Side-chain swaps in a nanobody against MinC

The target was the septum site-determining protein MinC from Burkholderiaceae.

Target sequence: MAPEQASEPVPVSNQPGGQTLVIDRPLRSGQQIYAKGDLVVLAPVSHGAEIIAEGNIHIYAPLRGRALAGVHGNHDARIFCTCLEPELISIAGIYRTTENPLPADVLGKAVQIRLEEEKLMIEPLRLT

Starting nanobody, numbered sequentially along the chain: EVQLVESGGGLVQAGGSLRLSCVASGIDIKDSAMAWYRQPPGNERDWVATIMLSFIILADSVKGRFTVSRDNAKNTLYLQMNSLEPEDTATYYCWDTSSKIWGQGTLVTVSS

The two are predicted to dock like this:
């Protein structure tokens, strides 16, 4: 079978309009990932790196950079992170930066982040 | 009632510059998370930039060429586009994230 992948943009594993994008490499300052659907990150997101998704974001590593979920106004989007130390978190344009320091019960912890009545709720997760 | 009106689009040659304006009413843009999007002909709407207070995030495809600013006294959001390429041809939309209101768009055509 000839490798004809260049003539069709990956029709079997990627679907237009919202397939989950998985990133398994560390993201360094100045790097940006944009997902049209959900985004799963399996490696650290350093200070100055940006991860952006129209859907949910799952980070199974330290988040030290910027994470923006639900960027087209999806208020139901969530951010899940195993070690929350961010520069910025945002869901649907509602955001929090380092100018409003995180409480000790969530800083560096596993959390879920969601919107409730236009407020970012940062809730610890129990991961065992 | 939120209303966004984009202007400043037009025909420009490659390498040129253009500044888009988005005049808002019904919201105070200094308190809003706002964004620029663009829809190339025959394609989906793509994110271009977001501004939150003074924090600005640009898509990689426009970093170094586009800048975002706002004039709070005029309640106006700007997109300064430099070093334009034919790939920048699109209808550009202003978006208010909290109210989920789009403007009507302004067409930018970049000729080679």
């Amino acid at each position: 079978m000839a490798p004809e992948q260049a003539s069709e943009p990956v029709p079997v594993s990627n679907q237009p309009g919202g397939q989950t994008l998985v990133i398994d490499r560390p993201l360094r300052s100045g790097q940006q990932i944009y997902a049209k659907g959900d985004l799963v990150v399996l490696a650290p997101v350093s200070h100055g790196a940006e991860i952006i998704a129209e859907g949910n974001i799952h980070i199974y590593a330290p988040l030290r950079g910027r994470a923006l979920a639900g960027v087209h106004g999806n208020h139901d989007a969530r951010i899940f992170c195993t070690c929350l130390e961010p520069e910025l978190i945002s869901i649907a344009g509602i955001y929090r930066t380092t100018e409003n320091p995180l409480p000790a019960d969530v800083l560096g912890k596993a959390v879920q982040i969601r919107l409730e009545e236009e407020k970012l709720m940062i809730e610890p997760l129990r991961l065992t | 009632e939120v209303q966004l009106v984009e202007s400043g689009g037009g025909l420009v040659q490659a390498g040129g510059s253009l500044r888009l304006s988005c005049v808002a009413s019904g919201i105070d843009i200094k308190d809003s998370a706002m964004a620029w999007y663009r829809q190339p002909p025959g394609n989906e709407r793509d994110w271009v930039a977001t501004i939150m207070l003074s924090f600005i995030i640009l898509a990689d495809s426009v970093k170094g060429r586009f800048t975002v600013s706002r004039d709070n006294a005029k309640n106006t959001l700007y997109l300064q586009m430099n070093s334009l390429e034919p790939e920048d041809t699109a209808t550009y939309y202003c978006w208010d994230t909290s109210s989920k209101i789009w403007g009507q768009g302004t067409l930018v055509t970049v000729s080679s």

Nothing here rests on a binding measurement: every structure and every effect is a prediction.

Trial 1. Swapping S54D in CDR2 together with W95N in CDR3 gave a predicted gain, and both were carried into the baseline, the best design so far. The tryptophan had packed against target H72, whereas the asparagine made no steady contact. The serine had lacked a steady partner, and the aspartate lay near the like charge of target E99. These contacts did not explain the gain, and neither swap could be credited alone.

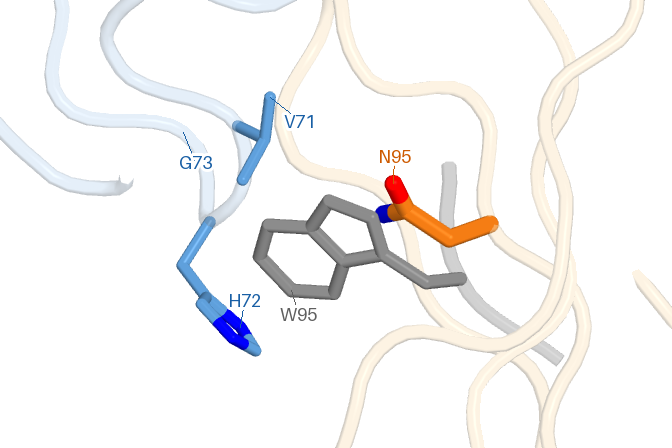
W95N beside target V71, H72 and G73, with the old side chain gray, the new one orange and target residues blue. Each close-up shows one of several predicted models, with close polar atoms joined by dashes; a bond that most other predictions lack is treated as absent in the text.

Trial 2. A33V, in CDR1, was predicted to be deleterious and was dropped. Alanine had touched target G93 and Y95, but valine kept only G93. Binder F55 also lost target R66, although binder Y37 gained a hydrogen bond to target H72 and binder M52 met target L68. A side chain that branches so close to its backbone may have fitted poorly against the glycine.

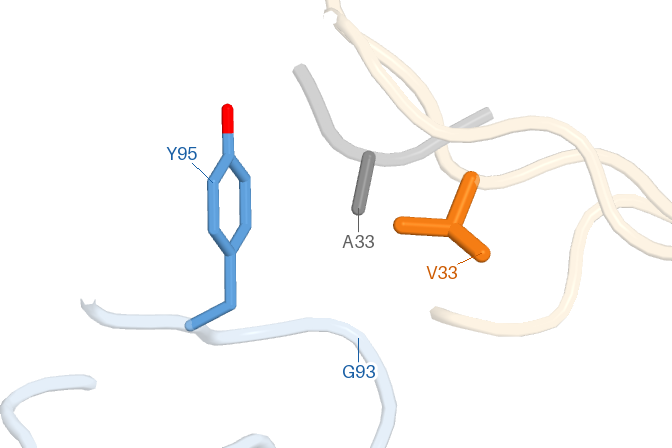
A33V with target G93 and Y95.

Trial 3. With A33Q, predicted affinity was far higher, and the swap joined the baseline. Glutamine stayed against target G93 and added a hydrogen bond to the backbone of target V71. The pose shifted: binder D31, W47 and M52 gained contacts with target Y95, H72 and G93, respectively, while binder Y37 left target V71 and H72 and binder D46 lost its salt bridge to target K36. The gain may have reflected this reseating as much as the new bond.

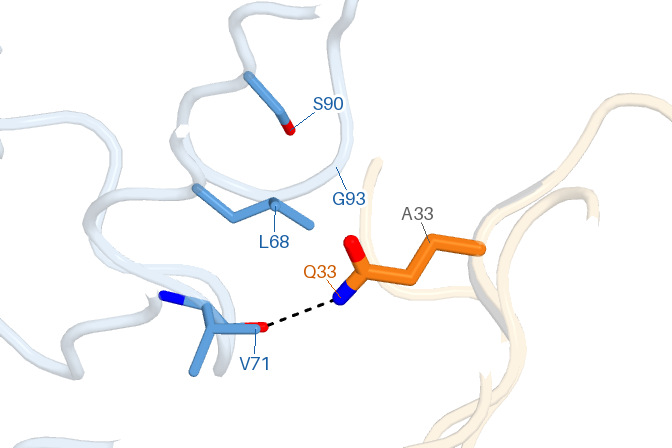
A33Q with target L68, V71, S90 and G93, the old binder laid onto the new pose.

Trial 4. F55I, in CDR2, brought a large predicted gain and was retained. Phenylalanine had rested on target E50 and L68; isoleucine kept both and also reached R66 and L88. Elsewhere, binder K100 gained a hydrogen bond to the backbone of target G73, and binder M52 left target G93. A compact aliphatic group probably nested better than a flat ring among these strand residues, whose leucines and charged side chains all offer hydrocarbon surface.

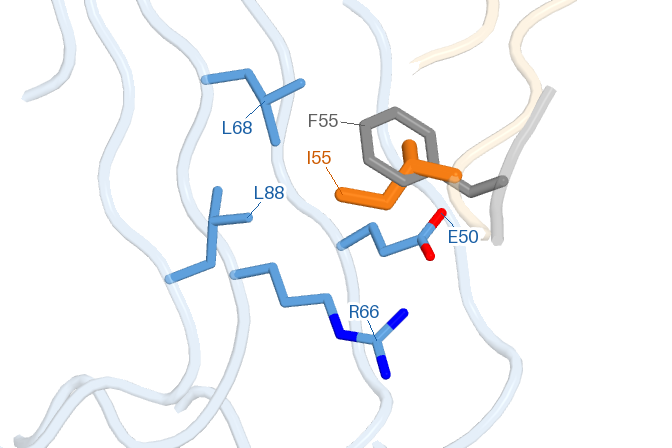
F55I with target E50, R66, L68 and L88.

Trial 5. I55V was predicted to be neutral, so the baseline kept isoleucine. One carbon shorter, valine still packed against target E50 and L68 but no longer against R66 or L88. Branched, nonpolar character seemed to matter more than the extra reach.

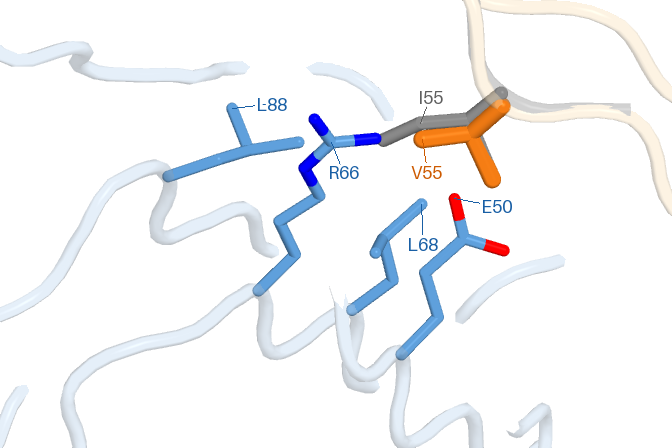
I55V with target E50, R66, L68 and L88.

Trial 6. The CDR2 pair D54L and I57L lowered predicted affinity and was set aside. In the baseline, D54 had by now formed a salt bridge with target R66, while leucine there found no steady partner. At binder position 57, isoleucine had lain against target Y34 and I52, and leucine held only I52. Binder K100 also lost its bond to target G73. Either swap, or both, could have been responsible.

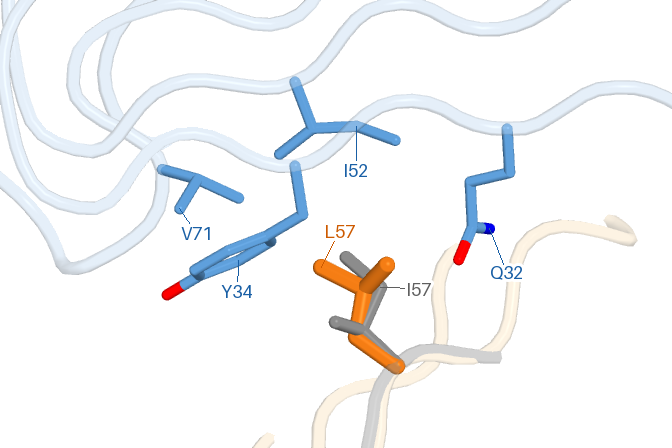
I57L with target Q32, Y34, I52 and V71, the old binder laid onto the new pose.

Trial 7. D31P, in CDR1, left predicted affinity essentially unchanged and was not adopted. Proline preserved the hydrogen bond to target Y95, which used the binder's backbone and so did not need the aspartate side chain. The bond from binder K100 to target G73 disappeared without evident cost.

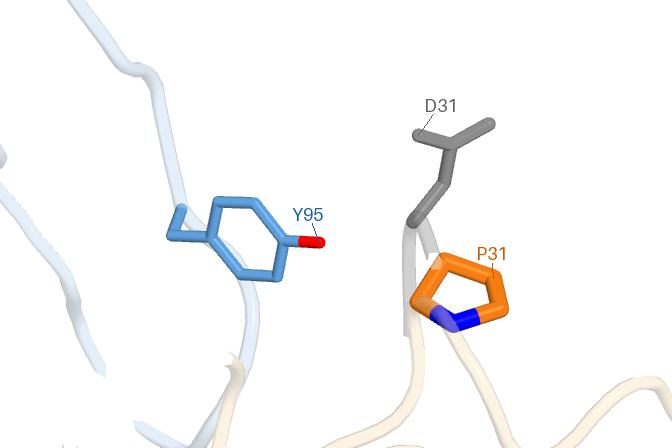
D31P with target Y95.

Trial 8. Combining Q33L with T97A, in CDR3, produced a large predicted loss, and the baseline stood. Leucine packed against target V71, A92 and G93 but could not replace glutamine's hydrogen bond. Threonine had rested on target H72, whereas alanine only grazed that loop. Binder I55 also lost target R66 and L88, and binder D54 approached the like charge of target E50. The disturbance thus reached CDR2, though it could not be assigned to one swap.

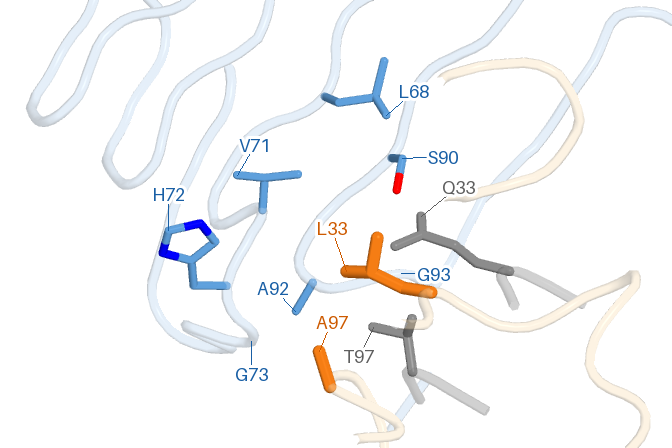
Q33L and T97A with target L68, V71, H72, G73, S90, A92 and G93.

Trial 9. Predicted affinity was far lower with I55N, which was discarded. Asparagine formed a hydrogen bond to target E50 but gave up isoleucine's packing against E50, R66, L68 and L88. The salt bridge from binder D54 to target R66 and the bond from binder K100 to target G73 went too. One polar contact apparently could not make up for the lost nonpolar fit.

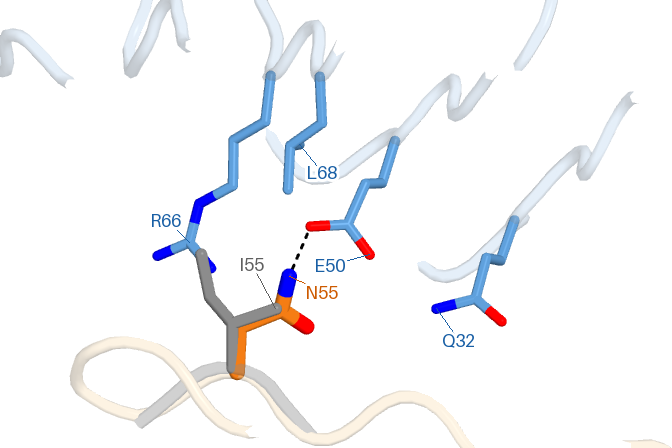
I55N with target Q32, E50, R66 and L68, the old binder laid onto the new pose.

Trial 10. Q33T and I57S together were predicted to be strongly deleterious, and neither was kept. Threonine bonded to the backbone of target G93 instead of V71, and serine retained target Y34 but lost I52. Binder M52 gained target S90 and G93, while binder K100 lost G73. Branching at position 33, as with valine, and reduced nonpolar cover at position 57 were both plausible causes.

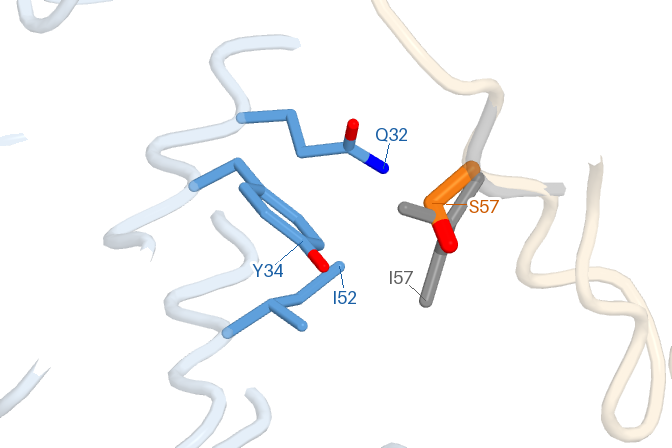
I57S with target Q32, Y34 and I52, the old binder laid onto the new pose.

Trial 11. I57Y gave neither a predicted gain nor a loss, leaving the baseline as it was. Tyrosine covered target Y34 and I52, as isoleucine had, and extended to V71. Binder Y37 gained packing and a hydrogen bond with target H72, while binder T97 and K100 lost their contacts with that loop. The site evidently had room for a ring, but the added contacts brought no net benefit.

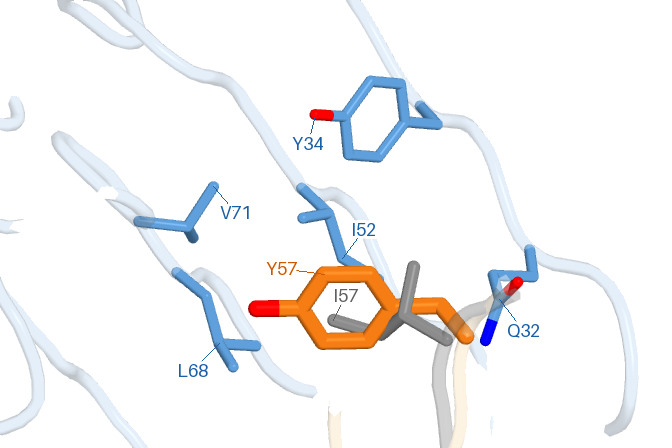
I57Y with target Q32, Y34, I52, L68 and V71.

Trial 12. Q33S proved neutral in the predictions, and glutamine remained. Serine stayed against target G93 without bonding to V71. Meanwhile binder M52 gained target S90 and G93, and the backbone of binder S98 bonded to target H75. The V71 bond was therefore dispensable, perhaps because these contacts compensated. What serine shared with glutamine was polarity and a lack of branching near the backbone.

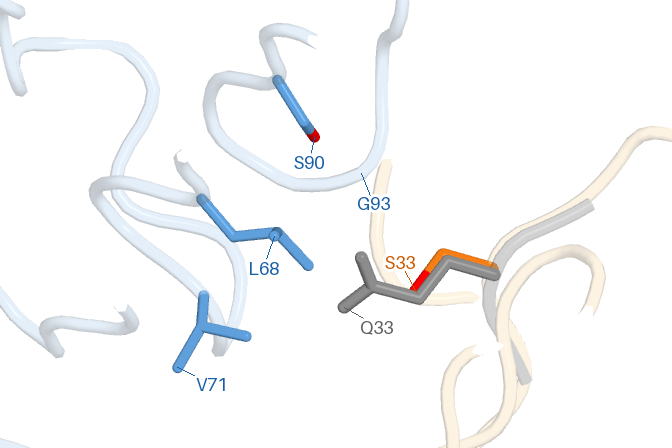
Q33S with target L68, V71, S90 and G93.

Trial 13. D31N made no appreciable difference to predicted affinity and was not carried forward. The binder's backbone bond to target Y95 persisted after the charge was removed, consistent with the proline result.

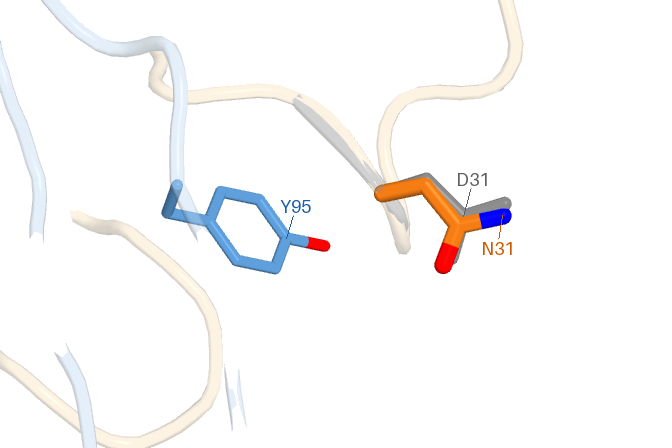
D31N with target Y95, the old binder laid onto the new pose.

Trial 14. The charge reversal D54K was predicted to be neutral, and the baseline kept aspartate. Lysine lost the salt bridge to target R66 and found no steady replacement, and binder K100 again let go of target G73. The bridge probably contributed little, as is common for ion pairs that compete with water. Its loss alone was thus unlikely to explain trial 6.

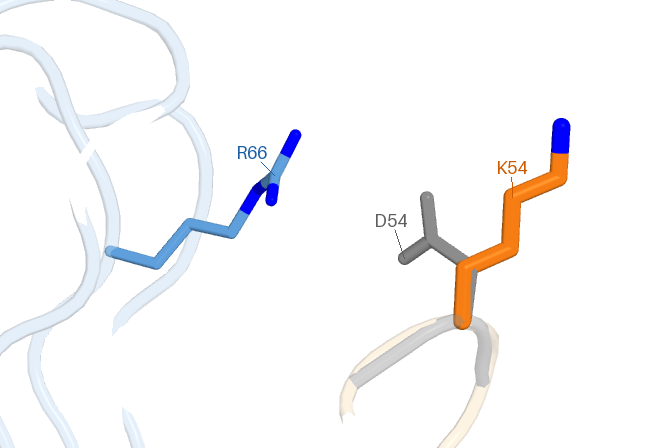
D54K with target R66.

Trial 15. With T97V, predicted affinity stayed level, and the swap was not taken up. Threonine had packed against target H72, while the similarly shaped valine only brushed target V71, H72, G73, A92 and G93. Neither the hydroxyl nor firm contact with H72 appeared necessary at this position.

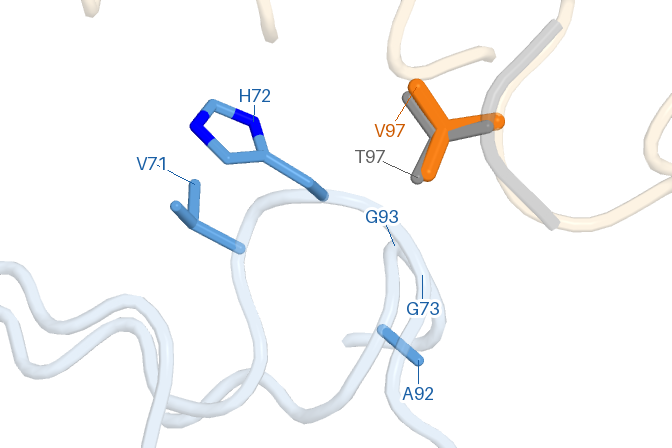
T97V with target V71, H72, G73, A92 and G93.

Trial 16. D31R paired with S98N, in CDR3, had no clear predicted effect, so the baseline was unchanged. Arginine maintained the backbone bond to target Y95 despite its opposite charge. Serine had only skimmed target H75, A92, I94 and E118, whereas asparagine settled against I94, with no apparent reward for the pair.

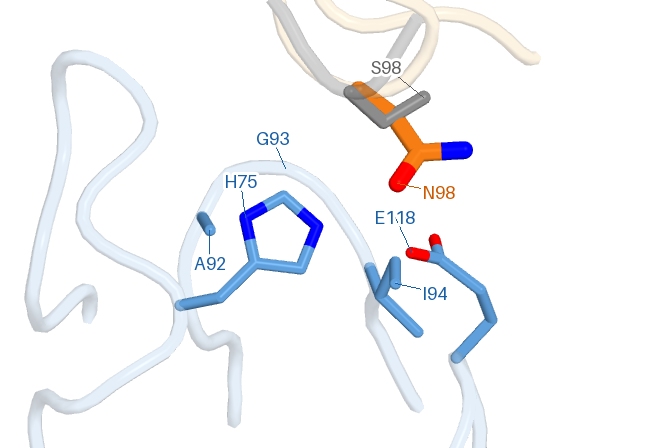
S98N with target H75, A92, G93, I94 and E118.

Trial 17. The CDR2 swaps M52L and I57V were together predicted to be neutral and were not retained. Methionine had spanned target L68, L88 and Y95, but leucine kept only Y95. Valine preserved the contacts with target Y34 and I52, and binder T97 lost target H72. Shorter nonpolar side chains seemed adequate here, at least in combination.

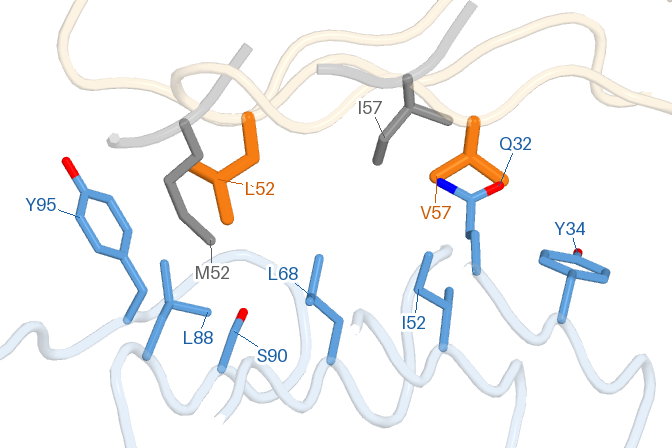
M52L and I57V with target Q32, Y34, I52, L68, L88, S90 and Y95.

The best design overall was the baseline reached in trial 4, carrying A33Q, S54D, F55I and W95N. Its predicted affinity was far higher than that of the starting nanobody, and its interface was modelled with confidence.

Final sequence: EVQLVESGGGLVQAGGSLRLSCVASGIDIKDSQMAWYRQPPGNERDWVATIMLDIIILADSVKGRFTVSRDNAKNTLYLQMNSLEPEDTATYYCNDTSSKIWGQGTLVTVSS

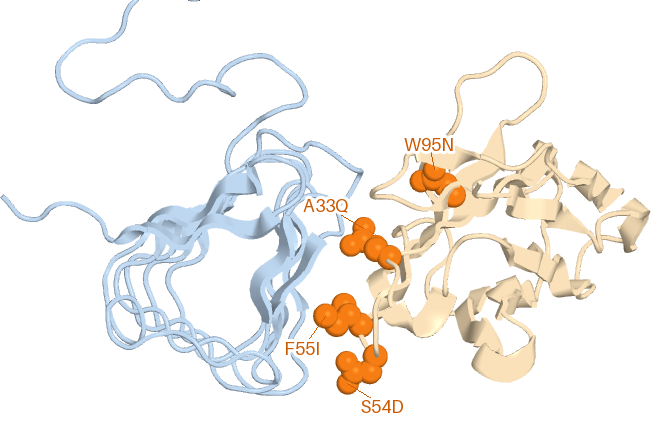
The final complex, with the target pale blue, the binder pale orange and side chains that differ from the start as orange spheres.

Against this target, the predictions favor a nonpolar CDR2 lying across the strands. Binder position 55 does best with isoleucine or valine, facing the patch of target E50, R66, L68 and L88. Position 57 accepts isoleucine or tyrosine, and probably valine, each covering both target Y34 and I52. Binder M52 and L53 pack on target Y95, W47 meets target Y34 and H72, and the backbone of I56 bonds to target Q32. Beside target G93, binder position 33 favors glutamine or serine.

The predictions are more permissive at position 31, which binds through its backbone, at position 54, which takes either charge, and at position 97, which takes threonine or valine. They disfavor phenylalanine and especially asparagine at position 55, and valine at position 33. Leucine or threonine at 33, leucine at 54, leucine or serine at 57 and alanine at 97 also warrant caution, although each appeared only in a paired swap with a predicted loss.